# A nanobody against a Bacillus LXG domain-containing protein

Target sequence: MNAKLSEYGKYLQNMGSILIKLSDEIVFLSNSSGEDTHQKLVAYTKNFDENLKGLKTTKPPNIILEEHSILIHGLNEMSNAFQHMINSIDYTENNFNVDEYNVSLSIINKNKNSLLNTVEQILNKIIHSLF

Starting nanobody, numbered sequentially along its chain: QVQLVESGGGLVQAGGSLRLSCTASGRLPSLFTMAWFRQAPGKEREFLATVLDINDYPYYMDSVKGRFTISRDKGKNTVYLQMDSLKPEDTAVYYCTAKNIDDPDIEYWGQGTQVTVSS

The two are predicted to dock like this:
């Protein structure tokens, strides 16, 4: 059976909050120490991956099947980029691997914008199905 | 049983402002979304705006975008419609509705509140 819109919407709401908060934190973290930066990034990635797991196990409403598939693909790419960024900090305590960090940051920012567009498309389809 | 009560309608000059409120009697769970419609004399009801419980996402029809602002107070089960730059063509009965997002056939309508915009 298709998941209820209310359940699916809960994961969208949580993911949106995570993406916004992480985007703000990533700019700040580019100037932080390796240990503090690593701890914060690990915590945010854990929340991201838990929400992503929820979205993967939720069968989407039929009207958004394609958008859901695009969303999951982009979120998987984001998760991989977060892990790469974590590893770049673990490797260079007090001397971040700036090139690897910046590549990961670029991938994260690009995927965030694409994901926000996909979320908006999903929300608009939900509204049109109700009204 | 849920009842919706609209308030804030009245007579206003063109260019003026009004704020409509709609409060649900009883508890509306997060499964319901609230919306505003209007009906001018001799016309069909027209959807205007909603704010989804998902991300508090507001959506507006083009005819009111930029002039009307929808918001809600989750703690009071209340939705608001701030109407600015009112025009005579905004004259209508304004209705609040609440619809279950998982079962859209479960819906409630208010009695309506008259808004009249004089030239």
């Amino acid at each position: 059976m298709n998941a209820k819109l209310s359940e699916y919407g809960k994961y969208l709401q949580n993911m949106g909050s995570i993406l916004i908060k992480l985007s703000d934190e990533i700019v700040f973290l580019s100037n932080s120490s390796g240990e503090d930066t690593h701890q914060k990034l690990v915590a945010y990635t854990k929340n991201f991956d838990e929400n992503l797991k929820g979205l993967k196990t939720t069968k989407p409403p039929n009207i958004i099947l394609e958008e859901h598939s695009i969303l999951i693909h982009g979120l998987n790419e984001m998760s991989n980029a977060f892990q790469h960024m974590i590893n770049s900090i673990d490797y260079t305590e007090n001397n971040f691997n700036v090139d690897e960090y910046n590549v990961s940051l670029s991938i994260i920012n690009k995927n965030k914008n694409s994901l926000l567009n996909t979320v908006e498309q999903i929300l608009n389809k939900i509204i049109h199905s109700l009204f | 049983q849920v009842q919706l009560v609209e308030s804030g309608g009245g007579l206003v000059q063109a260019g003026g402002s009004l704020r409509l409120s709609c409060t649900a009697s009883g508890r509306l769970p997060s499964l319901f979304t609230m919306a505003w419609f209007r009906q001018a004399p001799g016309k069909e009801r027209e959807f205007l705006a909603t704010v989804l419980d998902i991300n508090d996402y507001p959506y507006y029809m083009d005819s009111v975008k930029g002039r009307f602002t929808i918001s809600r107070d989750k703690g009071k089960n209340t939705v608001y419609l701030q109407m600015d730059s009112l025009k005579p063509e905004d004259t209508a009965v304004y209705y609040c509705t609440a619809k279950n997002i998982d079962d859209p056939d479960i819906e409630y309508w208010g009695q309506g509140t008259q808004v009249t915009v004089s030239s």

All structures and binding outcomes described here were computed, and none was measured.

## L31→Y + D102→Y

The first mutant, L31→Y + D102→Y, was expected to reduce affinity sharply. In the starting nanobody, L31 in CDR1 only grazed target S6. D102 in CDR3 lay against target K4 and hydrogen-bonded to S6 and the backbone of L5 and S6. Aspartate suits the exposed backbone NH groups at the start of a helix, and tyrosine may have been a poor substitute. The mutant could not be placed reliably, so its contacts were unknown and both swaps were discarded.

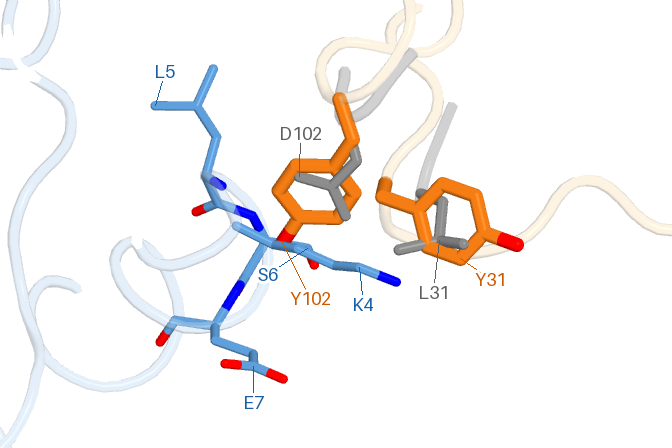
D102→Y + L31→Y overlaid on the earlier pose near target K4, L5, S6 and E7, with old side chains gray, new ones orange and target residues blue. Throughout, dashed lines are the polar contacts of just the one model drawn; the discussion ignores those that don't recur across predictions.

## L52→W + D102→W

L52→W + D102→W also brought a large expected reduction in affinity. L52 in CDR2 had rested against target I127, a pairing of two aliphatic side chains. Tryptophan could have crowded that contact or disrupted the hydrogen bonds at 102, but no dependable model emerged to distinguish these possibilities.

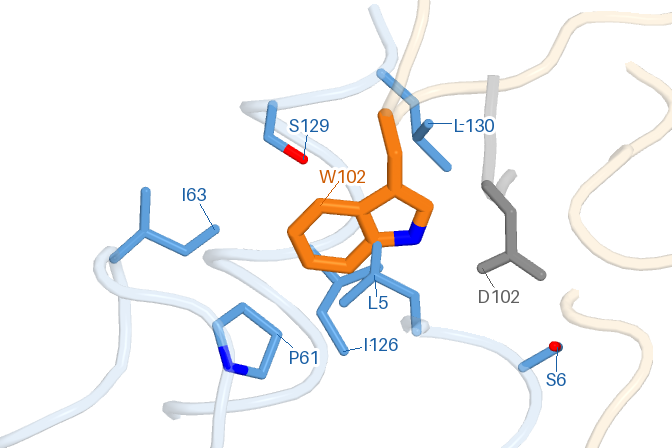
D102→W overlaid on the earlier pose, with target residues including L5, S6, I126 and L130.

## N55→H + Y57→W

Affinity was expected to fall steeply with N55→H + Y57→W, both in CDR2. N55 had only brushed target L12, Q13, V119 and L123. Y57 did much more, hydrogen-bonding to target E120 and N124 while lying against those residues, L123 and I127. Tryptophan keeps an aromatic surface but lacks the hydroxyl, which may have mattered, although the mutant's placement was uncertain.

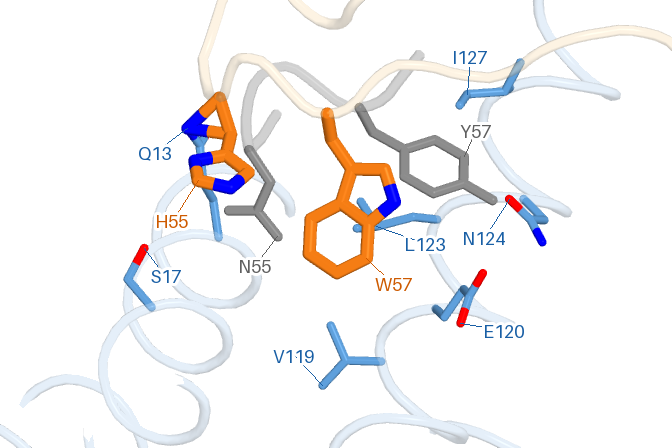
Y57→W + N55→H with target residues including Q13, E120, L123 and N124.

## L52→M + D102→N

L52→M + D102→N was expected to reduce affinity greatly, conservative as both swaps were. Methionine offered target I127 a more flexible hydrophobic partner. Asparagine kept aspartate's shape but removed its charge near target K4 and the helix backbone. Either change might have been costly, and with no trustworthy pose, the starting nanobody remained the working design.

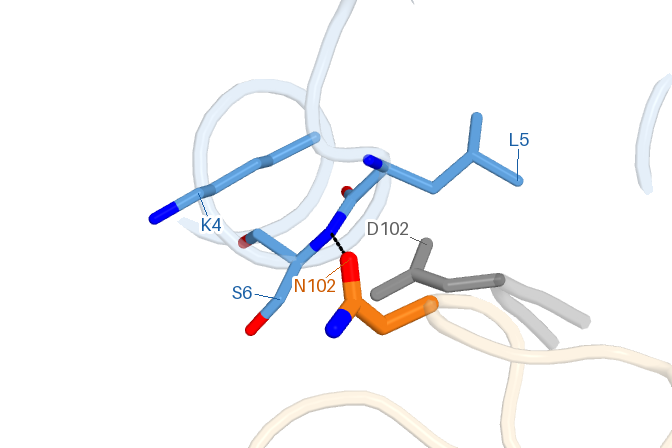
D102→N beside target K4, L5 and S6.

## N55→L + K99→L

With N55→L + K99→L, affinity was expected to be greatly enhanced. Where N55 had made only glancing contacts, L55 settled against target Q13 and G16 and formed a backbone hydrogen bond to Q13. Glycine has no side chain, so G16 plausibly left room for leucine on the helix surface. The neighbouring binder residue I54 also gained contacts with target L12 and Q13.

In CDR3, K99 had touched target L130 and hydrogen-bonded to its backbone. L99 gave up that bond but touched both L130 and F131, the target's last residue. A nonpolar side chain probably suited this hydrophobic pair better than a charged one. Neither swap could be credited alone, and both entered the working design.

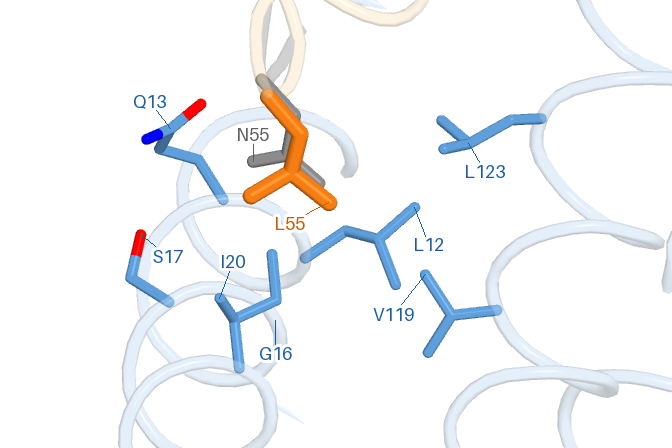
N55→L with target residues including L12, Q13, G16 and L123.

## T50→S + L55→F

Against this new working design, T50→S + L55→F was expected to lower affinity substantially. T50 in CDR2 had touched target I127 and F131, and serine removed its methyl group. Phenylalanine put a rigid ring where leucine had met Q13 and G16. Lost contact at one site or crowding at the other was plausible, but the complex was too uncertain to tell.

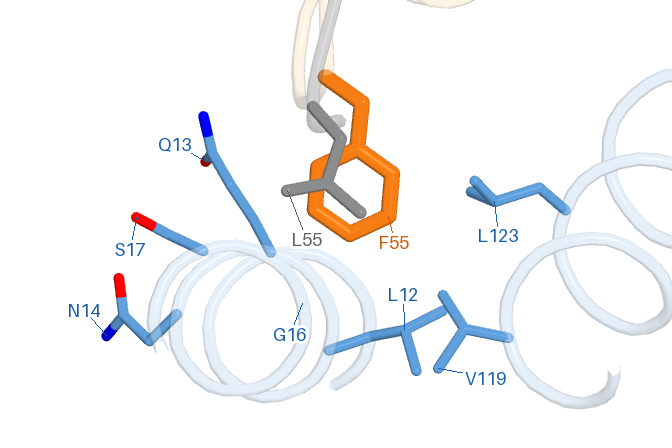
L55→F with target residues including L12, Q13, G16 and S17.

## L31→F + A35→V

A large reduction in affinity was expected for L31→F + A35→V. L31 rested against target S6 in the working design, whereas F31 merely skimmed it. V35 in CDR1 still touched target F131, as alanine had, but binder T33 lost its contact with F131, and I54 lost target L12 and L123. One reading was that a bulkier side chain had shifted the nanobody, loosening contacts well away from either swap.

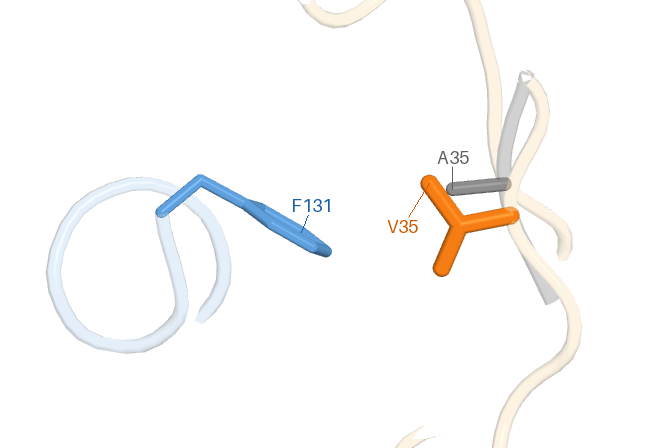
A35→V beside target F131.

## I54→W + Y57→I

I54→W + Y57→I was expected to weaken affinity severely. I54 in CDR2 had bridged two target helices, touching G9, L12 and Q13 on one and L123 on the other. Tryptophan may have been too large there, while isoleucine at 57 could not reproduce tyrosine's side-chain hydrogen bonds to target E120 and N124. No reliable arrangement was found to test either idea.

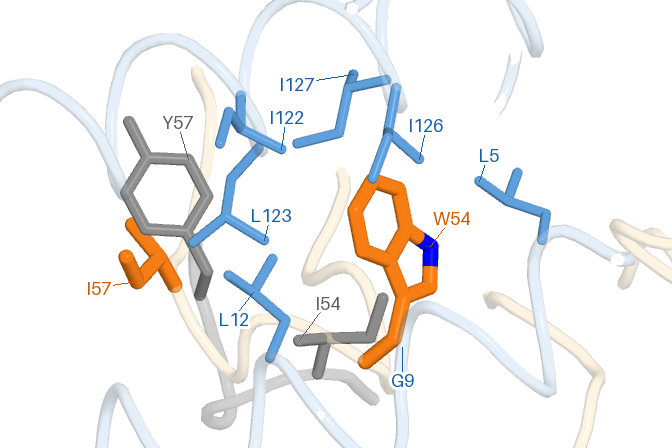
I54→W + Y57→I overlaid on the earlier pose, with target residues including G9, L12, L123 and I127.

## T33→L + L55→Q

For T33→L + L55→Q, the expected drop in affinity was again large. T33 in CDR1 was one of several binder residues surrounding target F131, where a longer side chain might not fit. Glutamine restored a polar amide at 55, perhaps undoing leucine's fit against Q13 and G16. The mutant's own contacts could not be established.

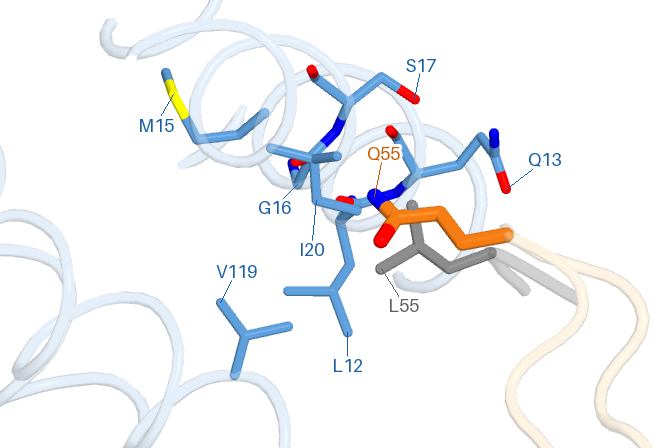
L55→Q overlaid on the earlier pose, with target residues including L12, Q13, G16 and S17.

## L55→I + D102→S

The mutant L55→I + D102→S was expected to lose much of the working design's affinity. Isoleucine is as hydrophobic as leucine but branches closer to the backbone, which could alter the fit at target Q13 and G16. Serine can hydrogen-bond, but lacks aspartate's reach and charge for the K4 to S6 segment. The binding geometry remained unresolved.

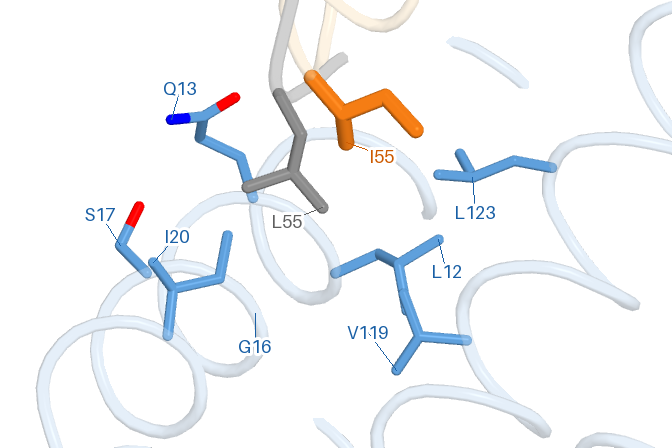
L55→I overlaid on the earlier pose, with target residues including Q13, G16 and I20.

## L55→V + L99→G

Expected affinity fell heavily with L55→V + L99→G. Valine shortened the side chain facing target Q13 and G16, while glycine removed the one facing L130 and F131 and made CDR3 more flexible. Less hydrophobic contact was a reasonable explanation, though no convincing complex was available to confirm it.

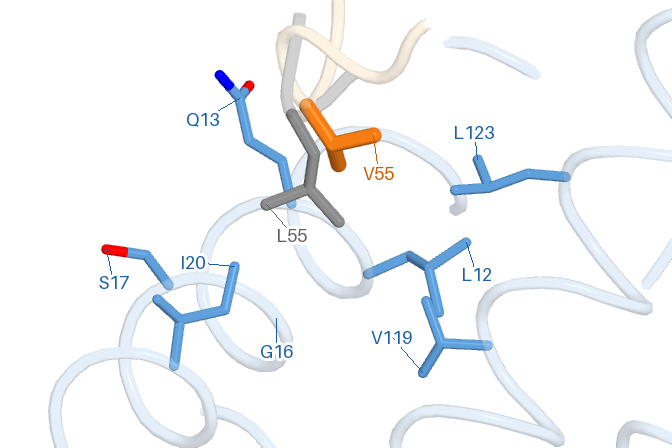
L55→V with target residues including L12, Q13 and G16.

## Y59→L + D102→S

Y59→L + D102→S was expected to reduce affinity by a wide margin. Y59 in CDR2 had lain along target N124, I127 and H128 and hydrogen-bonded to H128. Leucine offered neither a ring nor a hydroxyl, and serine again removed the carboxylate at 102. Two polar attachments may thus have weakened together in this mutant, which had no well-defined pose.

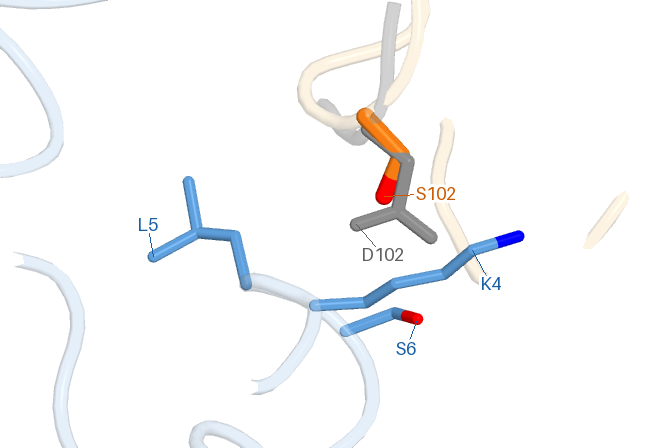
D102→S overlaid on the earlier pose beside target K4, L5 and S6.

## T33→A + L52→S

Much lower affinity was expected from T33→A + L52→S. Both swaps shrank side chains facing the target's C-terminal end, where T33 had met F131 and L52 had met I127. They may have left this hydrophobic patch poorly covered, although the nanobody could not be positioned with any certainty.

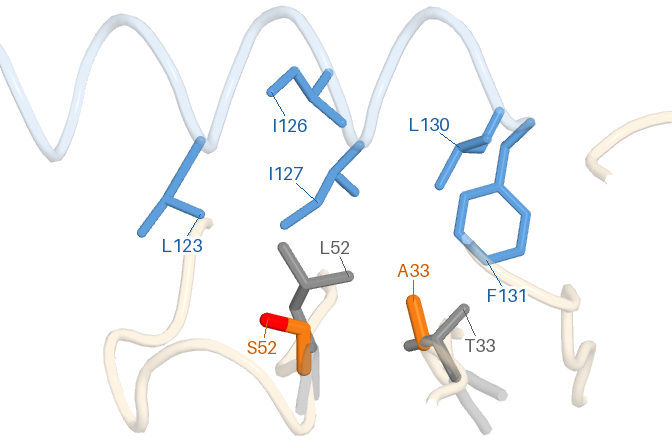
L52→S + T33→A with target residues including I127, L130 and F131.

## L52→Y + Y59→L

Exchanging two residue types through L52→Y + Y59→L was expected to cut affinity drastically. Both original side chains had touched target I127, and Y59 had also supplied the hydrogen bond to H128. The loop's composition was unchanged, suggesting that the location of each side chain mattered, but the model was too doubtful to reveal new contacts.

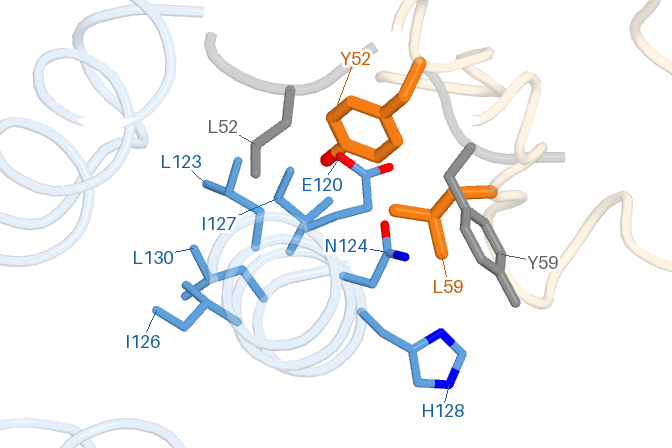
Y59→L + L52→Y with target residues including N124, I127 and H128.

## L52→I + D102→G

L52→I + D102→G likewise carried a large expected loss of affinity. Isoleucine changed only the branching beside target I127, whereas glycine removed the entire side chain facing K4, L5 and S6. No credible pose resulted. Every mutant that replaced D102 had fared badly, which pointed to a role for its carboxylate, though each also carried a second swap.

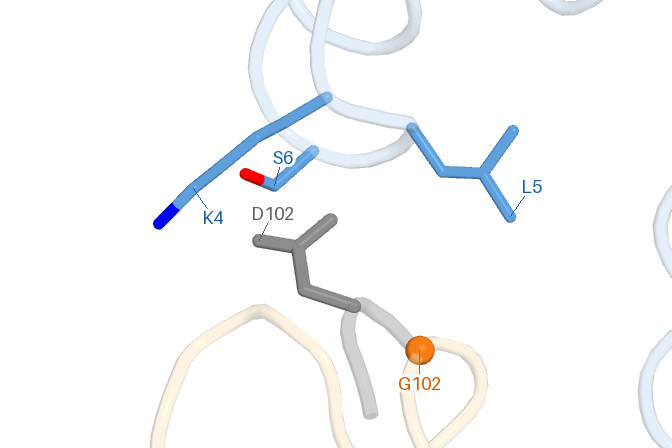
D102→G overlaid on the earlier pose beside target K4, L5 and S6.

## P58→K + I106→D

P58→K + I106→D was expected to enhance affinity. Neither position 58 in CDR2 nor position 106 in CDR3 touched the target consistently, before or after the swaps. The only contact change was that binder I54 no longer touched target Q13, so the contacts did not explain the gain. Both swaps were kept.

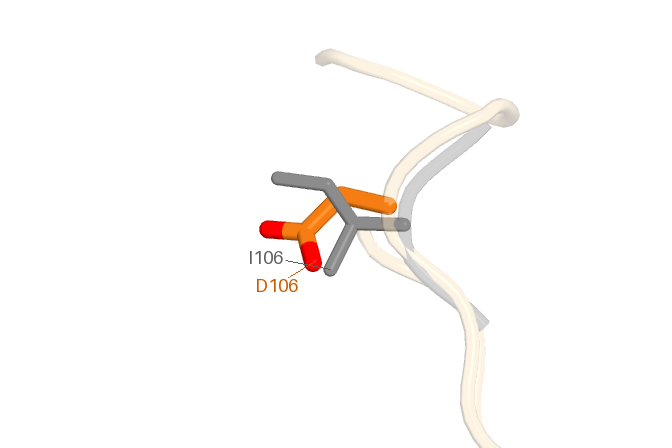
I106→D, with no target residue close enough to be drawn.

## The final design and what the predictions favor

The best design carried N55→L + P58→K + K99→L + I106→D. It had a confidently modelled interface and much higher expected affinity than the starting nanobody.

Final sequence: QVQLVESGGGLVQAGGSLRLSCTASGRLPSLFTMAWFRQAPGKEREFLATVLDILDYKYYMDSVKGRFTISRDKGKNTVYLQMDSLKPEDTAVYYCTALNIDDPDDEYWGQGTQVTVSS

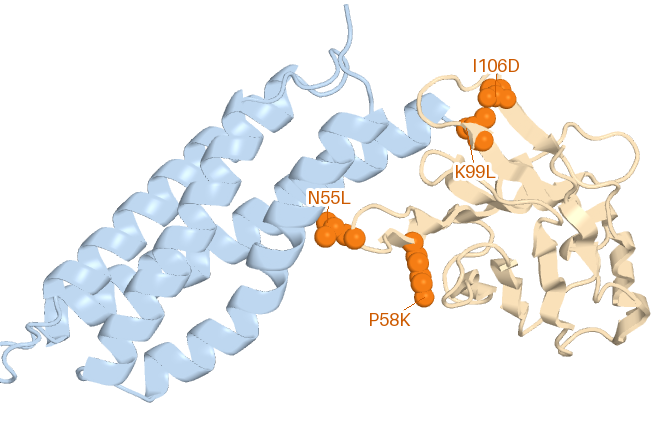
The whole final complex, with the target pale blue, the binder pale orange and side chains that differ from the start shown as orange spheres.

The predictions favored close, largely nonpolar coverage of the target's C-terminal end. Binder T33, A35, F37, F47, T50 and L99 surrounded target F131, while F47, T50 and L52 met I127, and L99 and I101 met L130. Medium-sized aliphatic side chains suited the neighbouring helix surface, with binder I54 bridging target G9, L12 and L123, and L55 lying against Q13 and G16.

Polar attachments were favored at the edges. Binder Y57 and Y59 combined aromatic contact with hydrogen bonds to target E120, N124 and H128, and D102 held the start of the helix at L5 and S6. The charged K58 and D106 were favored as a pair, without steady target contact.

Because all swaps came in pairs, the preferences at individual positions remained inferences. Taken together, the predictions favored keeping both tyrosines, the aspartate at 102 and the leucines at 52, 55 and 99. They argued against adding bulky aromatics at established contacts, enlarging or trimming the side chains around F131, and assuming that a chemically similar residue would fit.